A proline sat at the start of a helix in the target, a DUF2795 domain-containing protein from Micrococcaceae, offering its nonpolar ring at a site bordered by charged side chains. The design set against this site was a 75-residue minibinder. All structures and binding outcomes here were computed, and none was backed by experiment.

Target sequence: MSTTTAVWNRALDFDALPEATSPGDIALRDVLTFHEAVRRDGLVSAIEDHLEDDEFPLPRVLAGYEYLGLDDVAEAITEARSRYVAADDDEETLEDLAREVDPTYELEDEDLSQALEGRLDKDPEDFDPVR

Starting binder sequence: SPRYLSAEELYKGIEVLASEKGKISEEEIEERLRAMGLNEKEVRTAMFFIRYPEYADVGLRSFVEKVIERREREQ

Backbone model:
Amino acid sequence: MSTTTAVWNRALDFDALPEATSPGDIALRDVLTFHEAVRRDGLVSAIEDHLEDDEFPLPRVLAGYEYLGLDDVAEAITEARSRYVAADDDEETLEDLAREVDPTYELEDEDLSQALEGRLDKDPEDFDPVR
Amino acid sequence: SPRYLSAEELYKGIEVLASEKGKISEEEIEERLRAMGLNEKEVRTAMFFIRYPEYADVGLRSFVEKVIERREREQ
């Protein structure tokens, strides 16, 4: 199992990373949690769910994307958040918004894995050792 | 001889440096981190908290404790 795969898998396992003590592991968990919400429900719905989330607050999630070098994706999320707030919870506006905005989130698992690999190569000390 | 900073002094020192992001260069910040007693690997990790202060609440305390433990181990 590669180092990248091992780090990815433990970030998905809440019990395997009990007190997220290494900053890279914390950031990866934030990003993977939000990424999976976007894949499941679309970008606008994921923003709606995370806007008031104390466990995975959106400002910290955005910093996690930037940490992994996914600045274009972070910008898409930031723009979507602005538009979500501007829609003022109007259901028809939100449906139209989701149709327009959800495709602007352009990130596949392979791209995210490459970003993680790049950060691991650059700053391996930010992650717990792999055994 | 510089005195050893406490865990609280290290925590606050890093927070102060993060608040100066963009006002002084990263090279200057790294020099100040070294002056606080961090080794090169620890400086690189501290730069995470300088660049992404949103993570201080969830990781900076733990990082500081690891620095203290390393320091005590090397005495």

The proline was target Pro23, and Thr45, Phe48 and Phe49 from the binder's third helix lay against it. The following binder loop reached toward the target helix carrying Arg60 and Tyr67. Each variant was made by mutating the running best, initially the starting binder, and was compared with it.

Arg44Glu reversed the charge of a third-helix residue that lay against target Glu125 and formed a salt bridge with it. With this variant, binding was expected to decrease relative to the running best. The new glutamate sat close to Glu125, so an attraction had probably become a repulsion. The mutation was dropped.

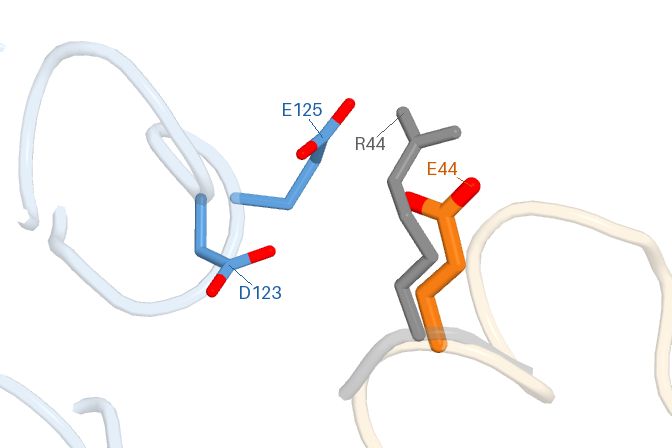
Arg44Glu beside target Asp123 and Glu125, with the old side chain in gray, the new one in orange and target residues in blue. These views use one predicted model apiece and draw its polar contacts as dashes; a bond that most other predictions lack is treated as absent in the text.

Lys66Val replaced a lysine in the binder's fourth helix that only grazed target Ser22 and Asp128. The variant was predicted to bind on par with the running best. Valine made no lasting contact with the target, and in this design the lysine apparently had little to lose. Lysine stayed.

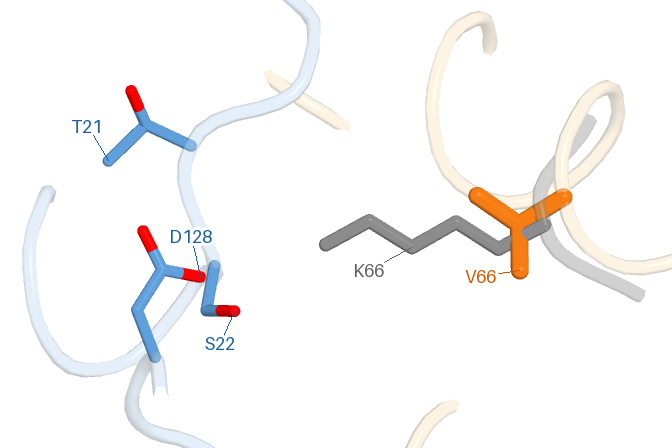
Lys66Val with target Thr21, Ser22 and Asp128.

Tyr55Leu altered a loop residue that rested among target Ile26, Ala27, Asp30, Arg60, Ala63 and Gly64, hydrogen bonding to Asp30 and to the backbone of Arg60 and Gly64. In the model, it appeared to impair binding severely. No reliable placement of the binder emerged. Leucine is hydrophobic, but it is shorter than tyrosine and not flat, so it may have fitted this space poorly. It was discarded.

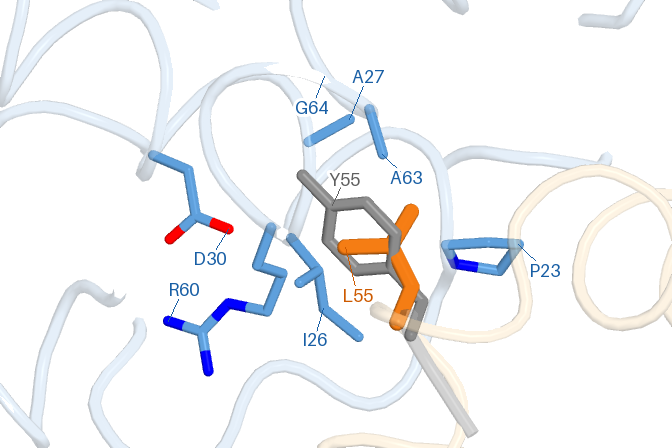
Tyr55Leu among target Ile26, Ala27, Asp30, Arg60, Ala63 and Gly64.

Thr45Ile+Glu54Asn changed the threonine on target Pro23 and a loop glutamate that lay against target Arg60 and Ala63. Binding was expected to fall far below that of the running best. The binder's position became uncertain, leaving no contacts to interpret. Extra bulk by the proline or lost negative charge near the arginine could have been responsible, and neither mutation was kept.

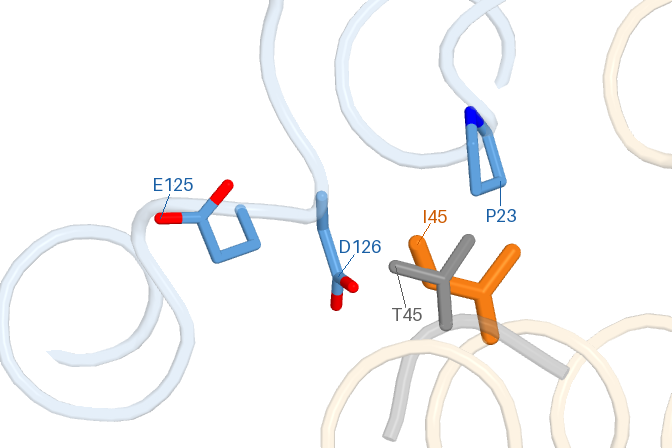
The Thr45Ile mutation with target Pro23, Glu125 and Asp126.

Tyr55Phe removed just the hydroxyl from the ring lying between the target's Ala27 and Ala63 helices. Predicted binding was about equal to that of the running best. Phenylalanine lost the hydrogen bonds and the contact with target Asp30, but still touched Ile26, Ala27, Arg60, Ala63 and Gly64. Set beside the leucine result, this suggested that the aromatic ring mattered more than the hydroxyl. With nothing gained, tyrosine remained.

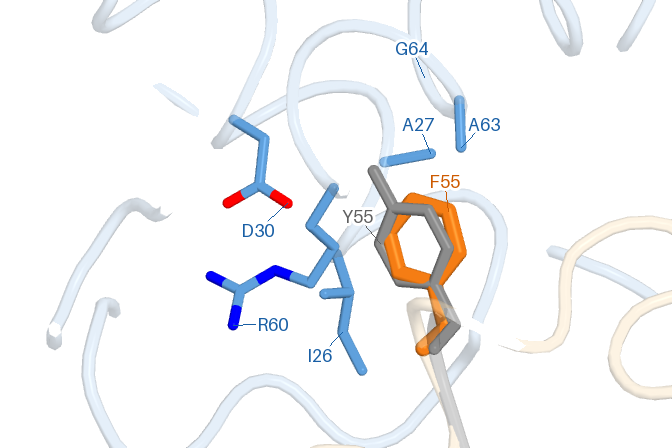
Tyr55Phe with target Ile26, Ala27, Asp30, Arg60, Ala63 and Gly64.

Phe48Val+Tyr55Arg replaced both that tyrosine and the phenylalanine touching target Pro23, Ala27 and Tyr67. The pair appeared to weaken modeled binding drastically. No dependable complex was obtained. Valine offers much less surface than phenylalanine, and arginine would bring positive charge near target Arg60, but their effects could not be separated. Both were dropped.

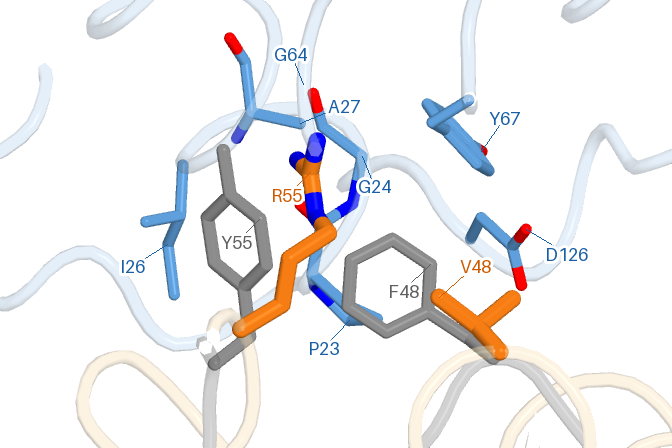
Phe48Val+Tyr55Arg laid onto the earlier design's pose, with target Pro23, Ile26, Ala27, Gly64 and Tyr67.

Arg44Lys exchanged the arginine paired with target Glu125 for another positive residue. Binding was expected to increase relative to the running best. Lysine lay against Glu125, although without a salt bridge in this model. Keeping positive charge by an acidic residue made chemical sense, but the contacts did not explain the advantage over arginine. This variant became the running best.

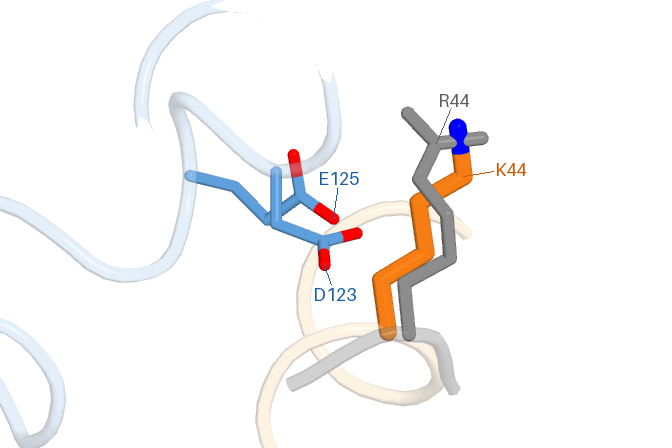
Arg44Lys beside target Asp123 and Glu125.

Tyr55Ser put a small polar residue in place of the ring that stretched from target Ile26 and Asp30 to Ala63 and Gly64. The variant was predicted to bind far more weakly than the running best. Serine touched only target Arg60, and the binder shifted: its Phe49 left target Pro23, while its Glu54 traded target Ala63 for Pro59. The ring had apparently helped hold the wider interface in place, and it was retained.

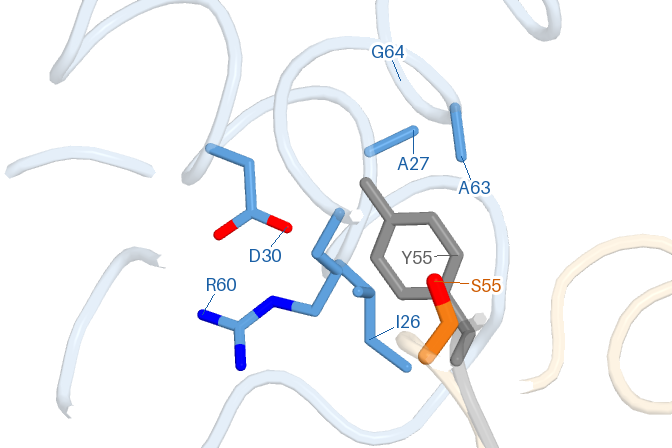
Tyr55Ser with target Ile26, Ala27, Asp30, Arg60, Ala63 and Gly64.

Ala56Leu+Glu65Lys changed a loop residue and a fourth-helix residue, neither in steady contact with the target. Together they appeared to enhance binding in the model. The new side chains made no steady contact either, but binder Lys66 gained a hydrogen bond to target Ser22 and a salt bridge with Asp128, while binder Val58 lost touch with target Ile26. The benefit may have been indirect, through a resettled fourth helix or a charge better suited to an acidic target. Neither mutation could be credited alone, and both were carried forward.

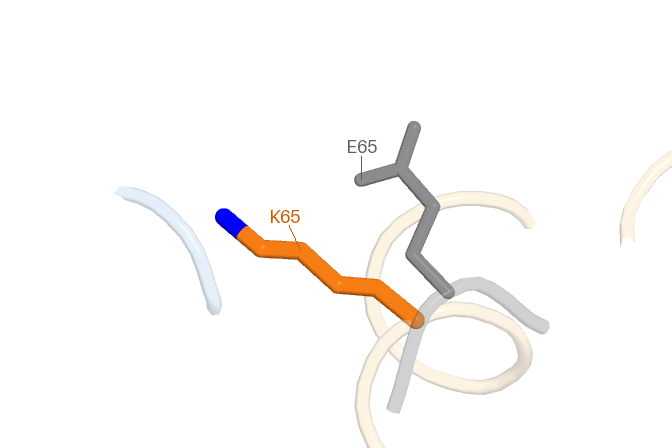
The Glu65Lys mutation, with no target residue close enough to be drawn.

Glu54Met+Tyr55Gln altered neighboring loop residues that both touched target Arg60 and Ala63, the tyrosine also hydrogen bonding to Asp30. Binding was expected to drop sharply from that of the running best. The binder could not be placed with confidence. Loss of the ring was a plausible cause, though a contribution from methionine could not be excluded. The pair was set aside.

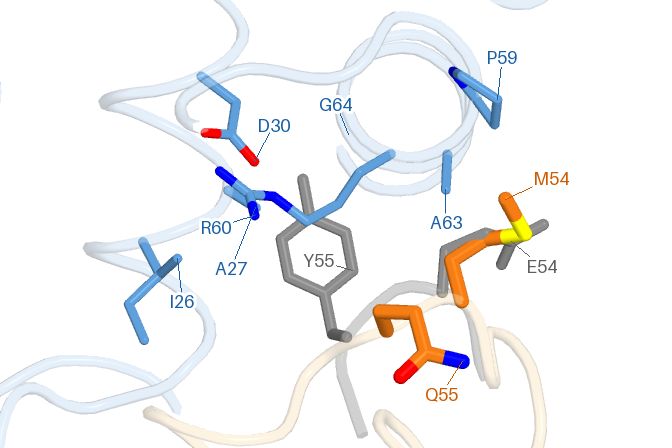
Glu54Met+Tyr55Gln laid onto the earlier design's pose, with target Ile26, Asp30, Pro59, Arg60 and Ala63.

Tyr55Leu+Val58Thr replaced the same tyrosine along with a loop valine resting on target Arg60. Much weaker binding than the running best was predicted. Again the model gave no trustworthy arrangement. Tyr55Leu alone had done this in an earlier design, so little could be learned about threonine except that it offered no rescue. Neither was adopted.

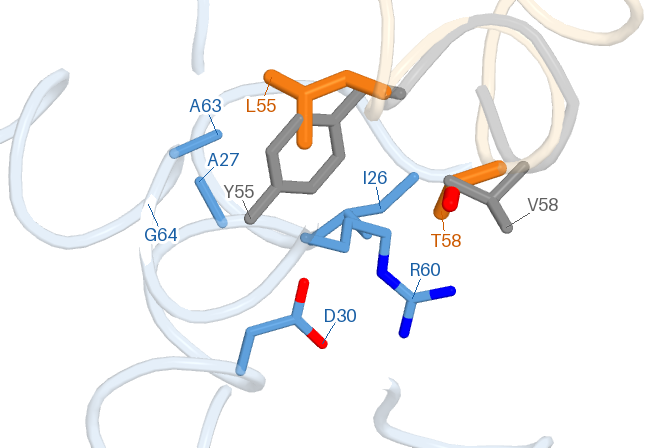
Tyr55Leu+Val58Thr laid onto the earlier design's pose, with target Ile26, Ala27, Asp30, Arg60 and Ala63.

Ser62Arg enlarged a fourth-helix residue that hydrogen bonded to the backbone of target Glu19 and lay against Ala20. It appeared to impair modeled binding greatly. Arginine lost both interactions and merely brushed target Thr21. A short side chain could probably tuck against this target loop where a long one could not, and serine stayed.

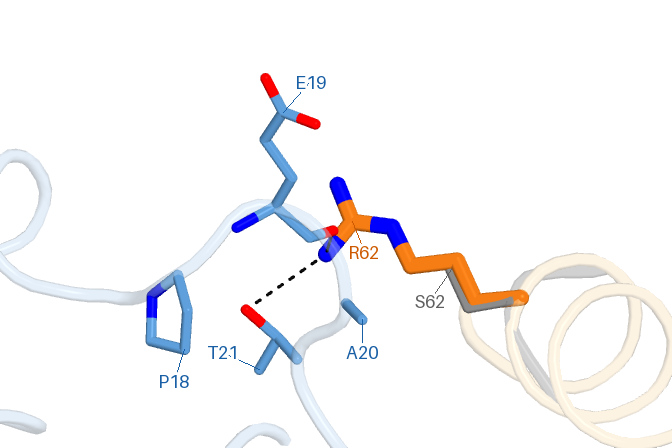
Ser62Arg beside target Pro18, Glu19, Ala20 and Thr21.

Tyr55Met put a flexible hydrophobic chain in place of the ring seated among target Ile26, Ala27, Ala63 and Gly64. Binding was expected to decrease steeply relative to the running best. No well-defined complex resulted. As with leucine, hydrophobicity seemed insufficient without a broad, rigid face, and the mutation was discarded.

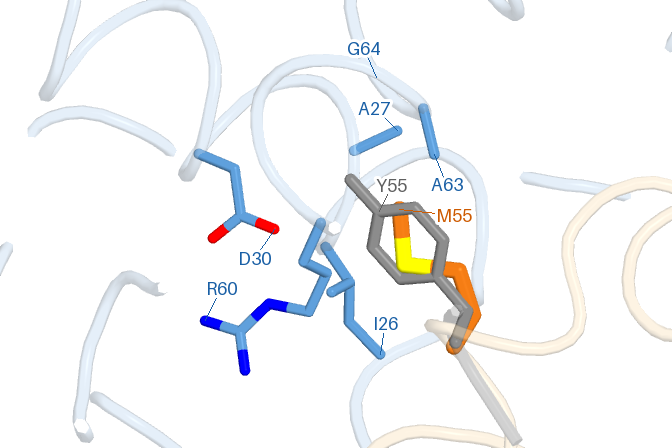
Tyr55Met with target Ile26, Ala27, Asp30, Arg60, Ala63 and Gly64.

Tyr52His changed another loop tyrosine, which lay across target Ala63, Glu66 and Tyr67. The variant was predicted to show far weaker binding than the running best. Histidine kept only the contact with Tyr67. Its smaller, more polar ring probably could not cover the same stretch of helix, so tyrosine was kept.

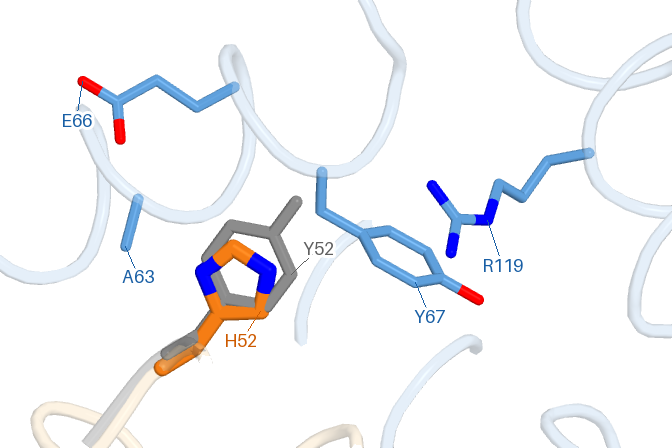
Tyr52His with target Ala63, Glu66, Tyr67 and Arg119.

Phe48Trp enlarged the ring that touched target Pro23, Ala27 and Tyr67. In the model, it appeared to harm binding substantially. Tryptophan kept Pro23 and Tyr67 but lost Ala27. Binder Phe49, Tyr52 and Tyr55 also lost contact with target Pro23, Glu66 and Gly64, respectively, although binder Lys66 gained a hydrogen bond to target Thr21. The larger ring may have wedged the surfaces apart, and it was not adopted.

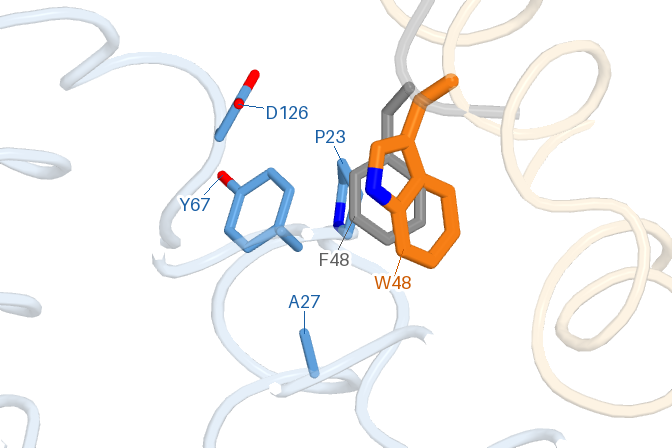
Phe48Trp with target Pro23, Ala27, Tyr67 and Asp126.

Thr45Val swapped a hydroxyl for a methyl group on a residue that touched target Pro23 and, in the running best, hydrogen bonded to target Asp126. Binding was expected to increase with this variant. Valine gave up the hydrogen bond, stayed on Pro23 and added contact with target Glu125. A nonpolar side chain of threonine's size probably suited the proline ring better. The earlier isoleucine had come with a second mutation, so it did not establish a size limit. Thr45Val joined the running best.

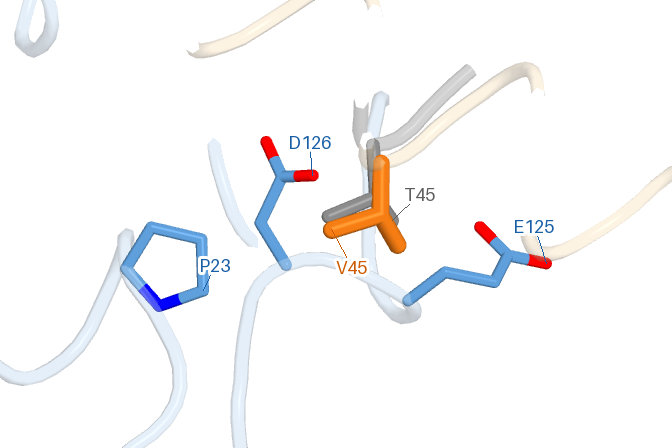
Thr45Val with target Pro23, Glu125 and Asp126.

Ser62Thr+Lys66Met changed the serine held against target Glu19 and Ala20, and the lysine that by now hydrogen bonded to target Ser22 and the Ala20 backbone and paired with Asp128. Predicted binding was weaker than for the running best. The binder took a different pose, with its Thr62 hydrogen bonded to target Glu66 and its Met66 against target Pro59 and Arg81. Losing the polar ties to the target's loops may have allowed the move, but neither mutation could be blamed alone. Both were dropped.

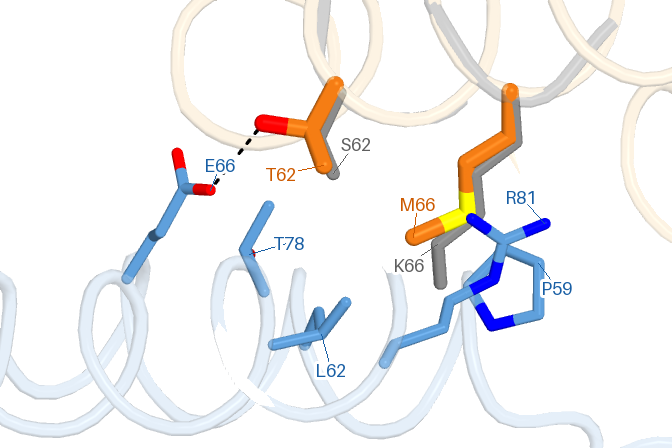
Ser62Thr+Lys66Met with the old binder laid onto the new pose, showing target Pro59, Leu62, Glu66, Thr78 and Arg81.

The best design overall was therefore Arg44Lys+Thr45Val+Ala56Leu+Glu65Lys, predicted to bind far better than the starting binder and with a confidently modeled interface. In this complex, binder Lys44 did form a salt bridge with target Glu125, which binder Lys41 also touched.

Final binder sequence: SPRYLSAEELYKGIEVLASEKGKISEEEIEERLRAMGLNEKEVKVAMFFIRYPEYLDVGLRSFVKKVIERREREQ

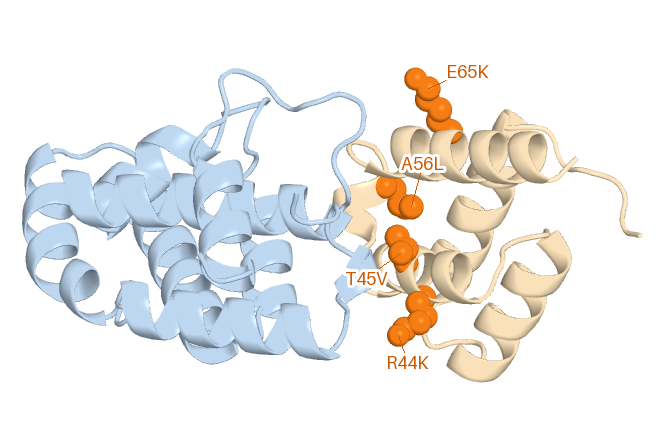
The whole final complex, with the target in pale blue, the binder in pale orange and side chains that differ from the start as orange spheres.

Taken together, the predictions favored an aromatic core fitted closely to the target. Binder position 55 needed tyrosine or phenylalanine between the target helices carrying Ala27 and Ala63, and every nonaromatic replacement tried there was strongly disfavored. Position 52 preferred tyrosine to histidine against target Glu66 and Tyr67. Around target Pro23, the preference was for phenylalanine at binder position 48, where tryptophan seemed too large, and nonpolar valine at 45, with the untested Phe49 alongside.

At the rim, the predictions favored positive charge at binder position 44 facing target Glu125, lysine above arginine, and a small serine at 62 against the backbone of target Glu19. Binder Lys66 seemed dispensable at first, but reached target Ser22 and Asp128 once Leu56 and Lys65 were present. The changes to avoid were a negative charge opposite Glu125, a long side chain at 62, and the loss or substantial resizing of the core's aromatic rings.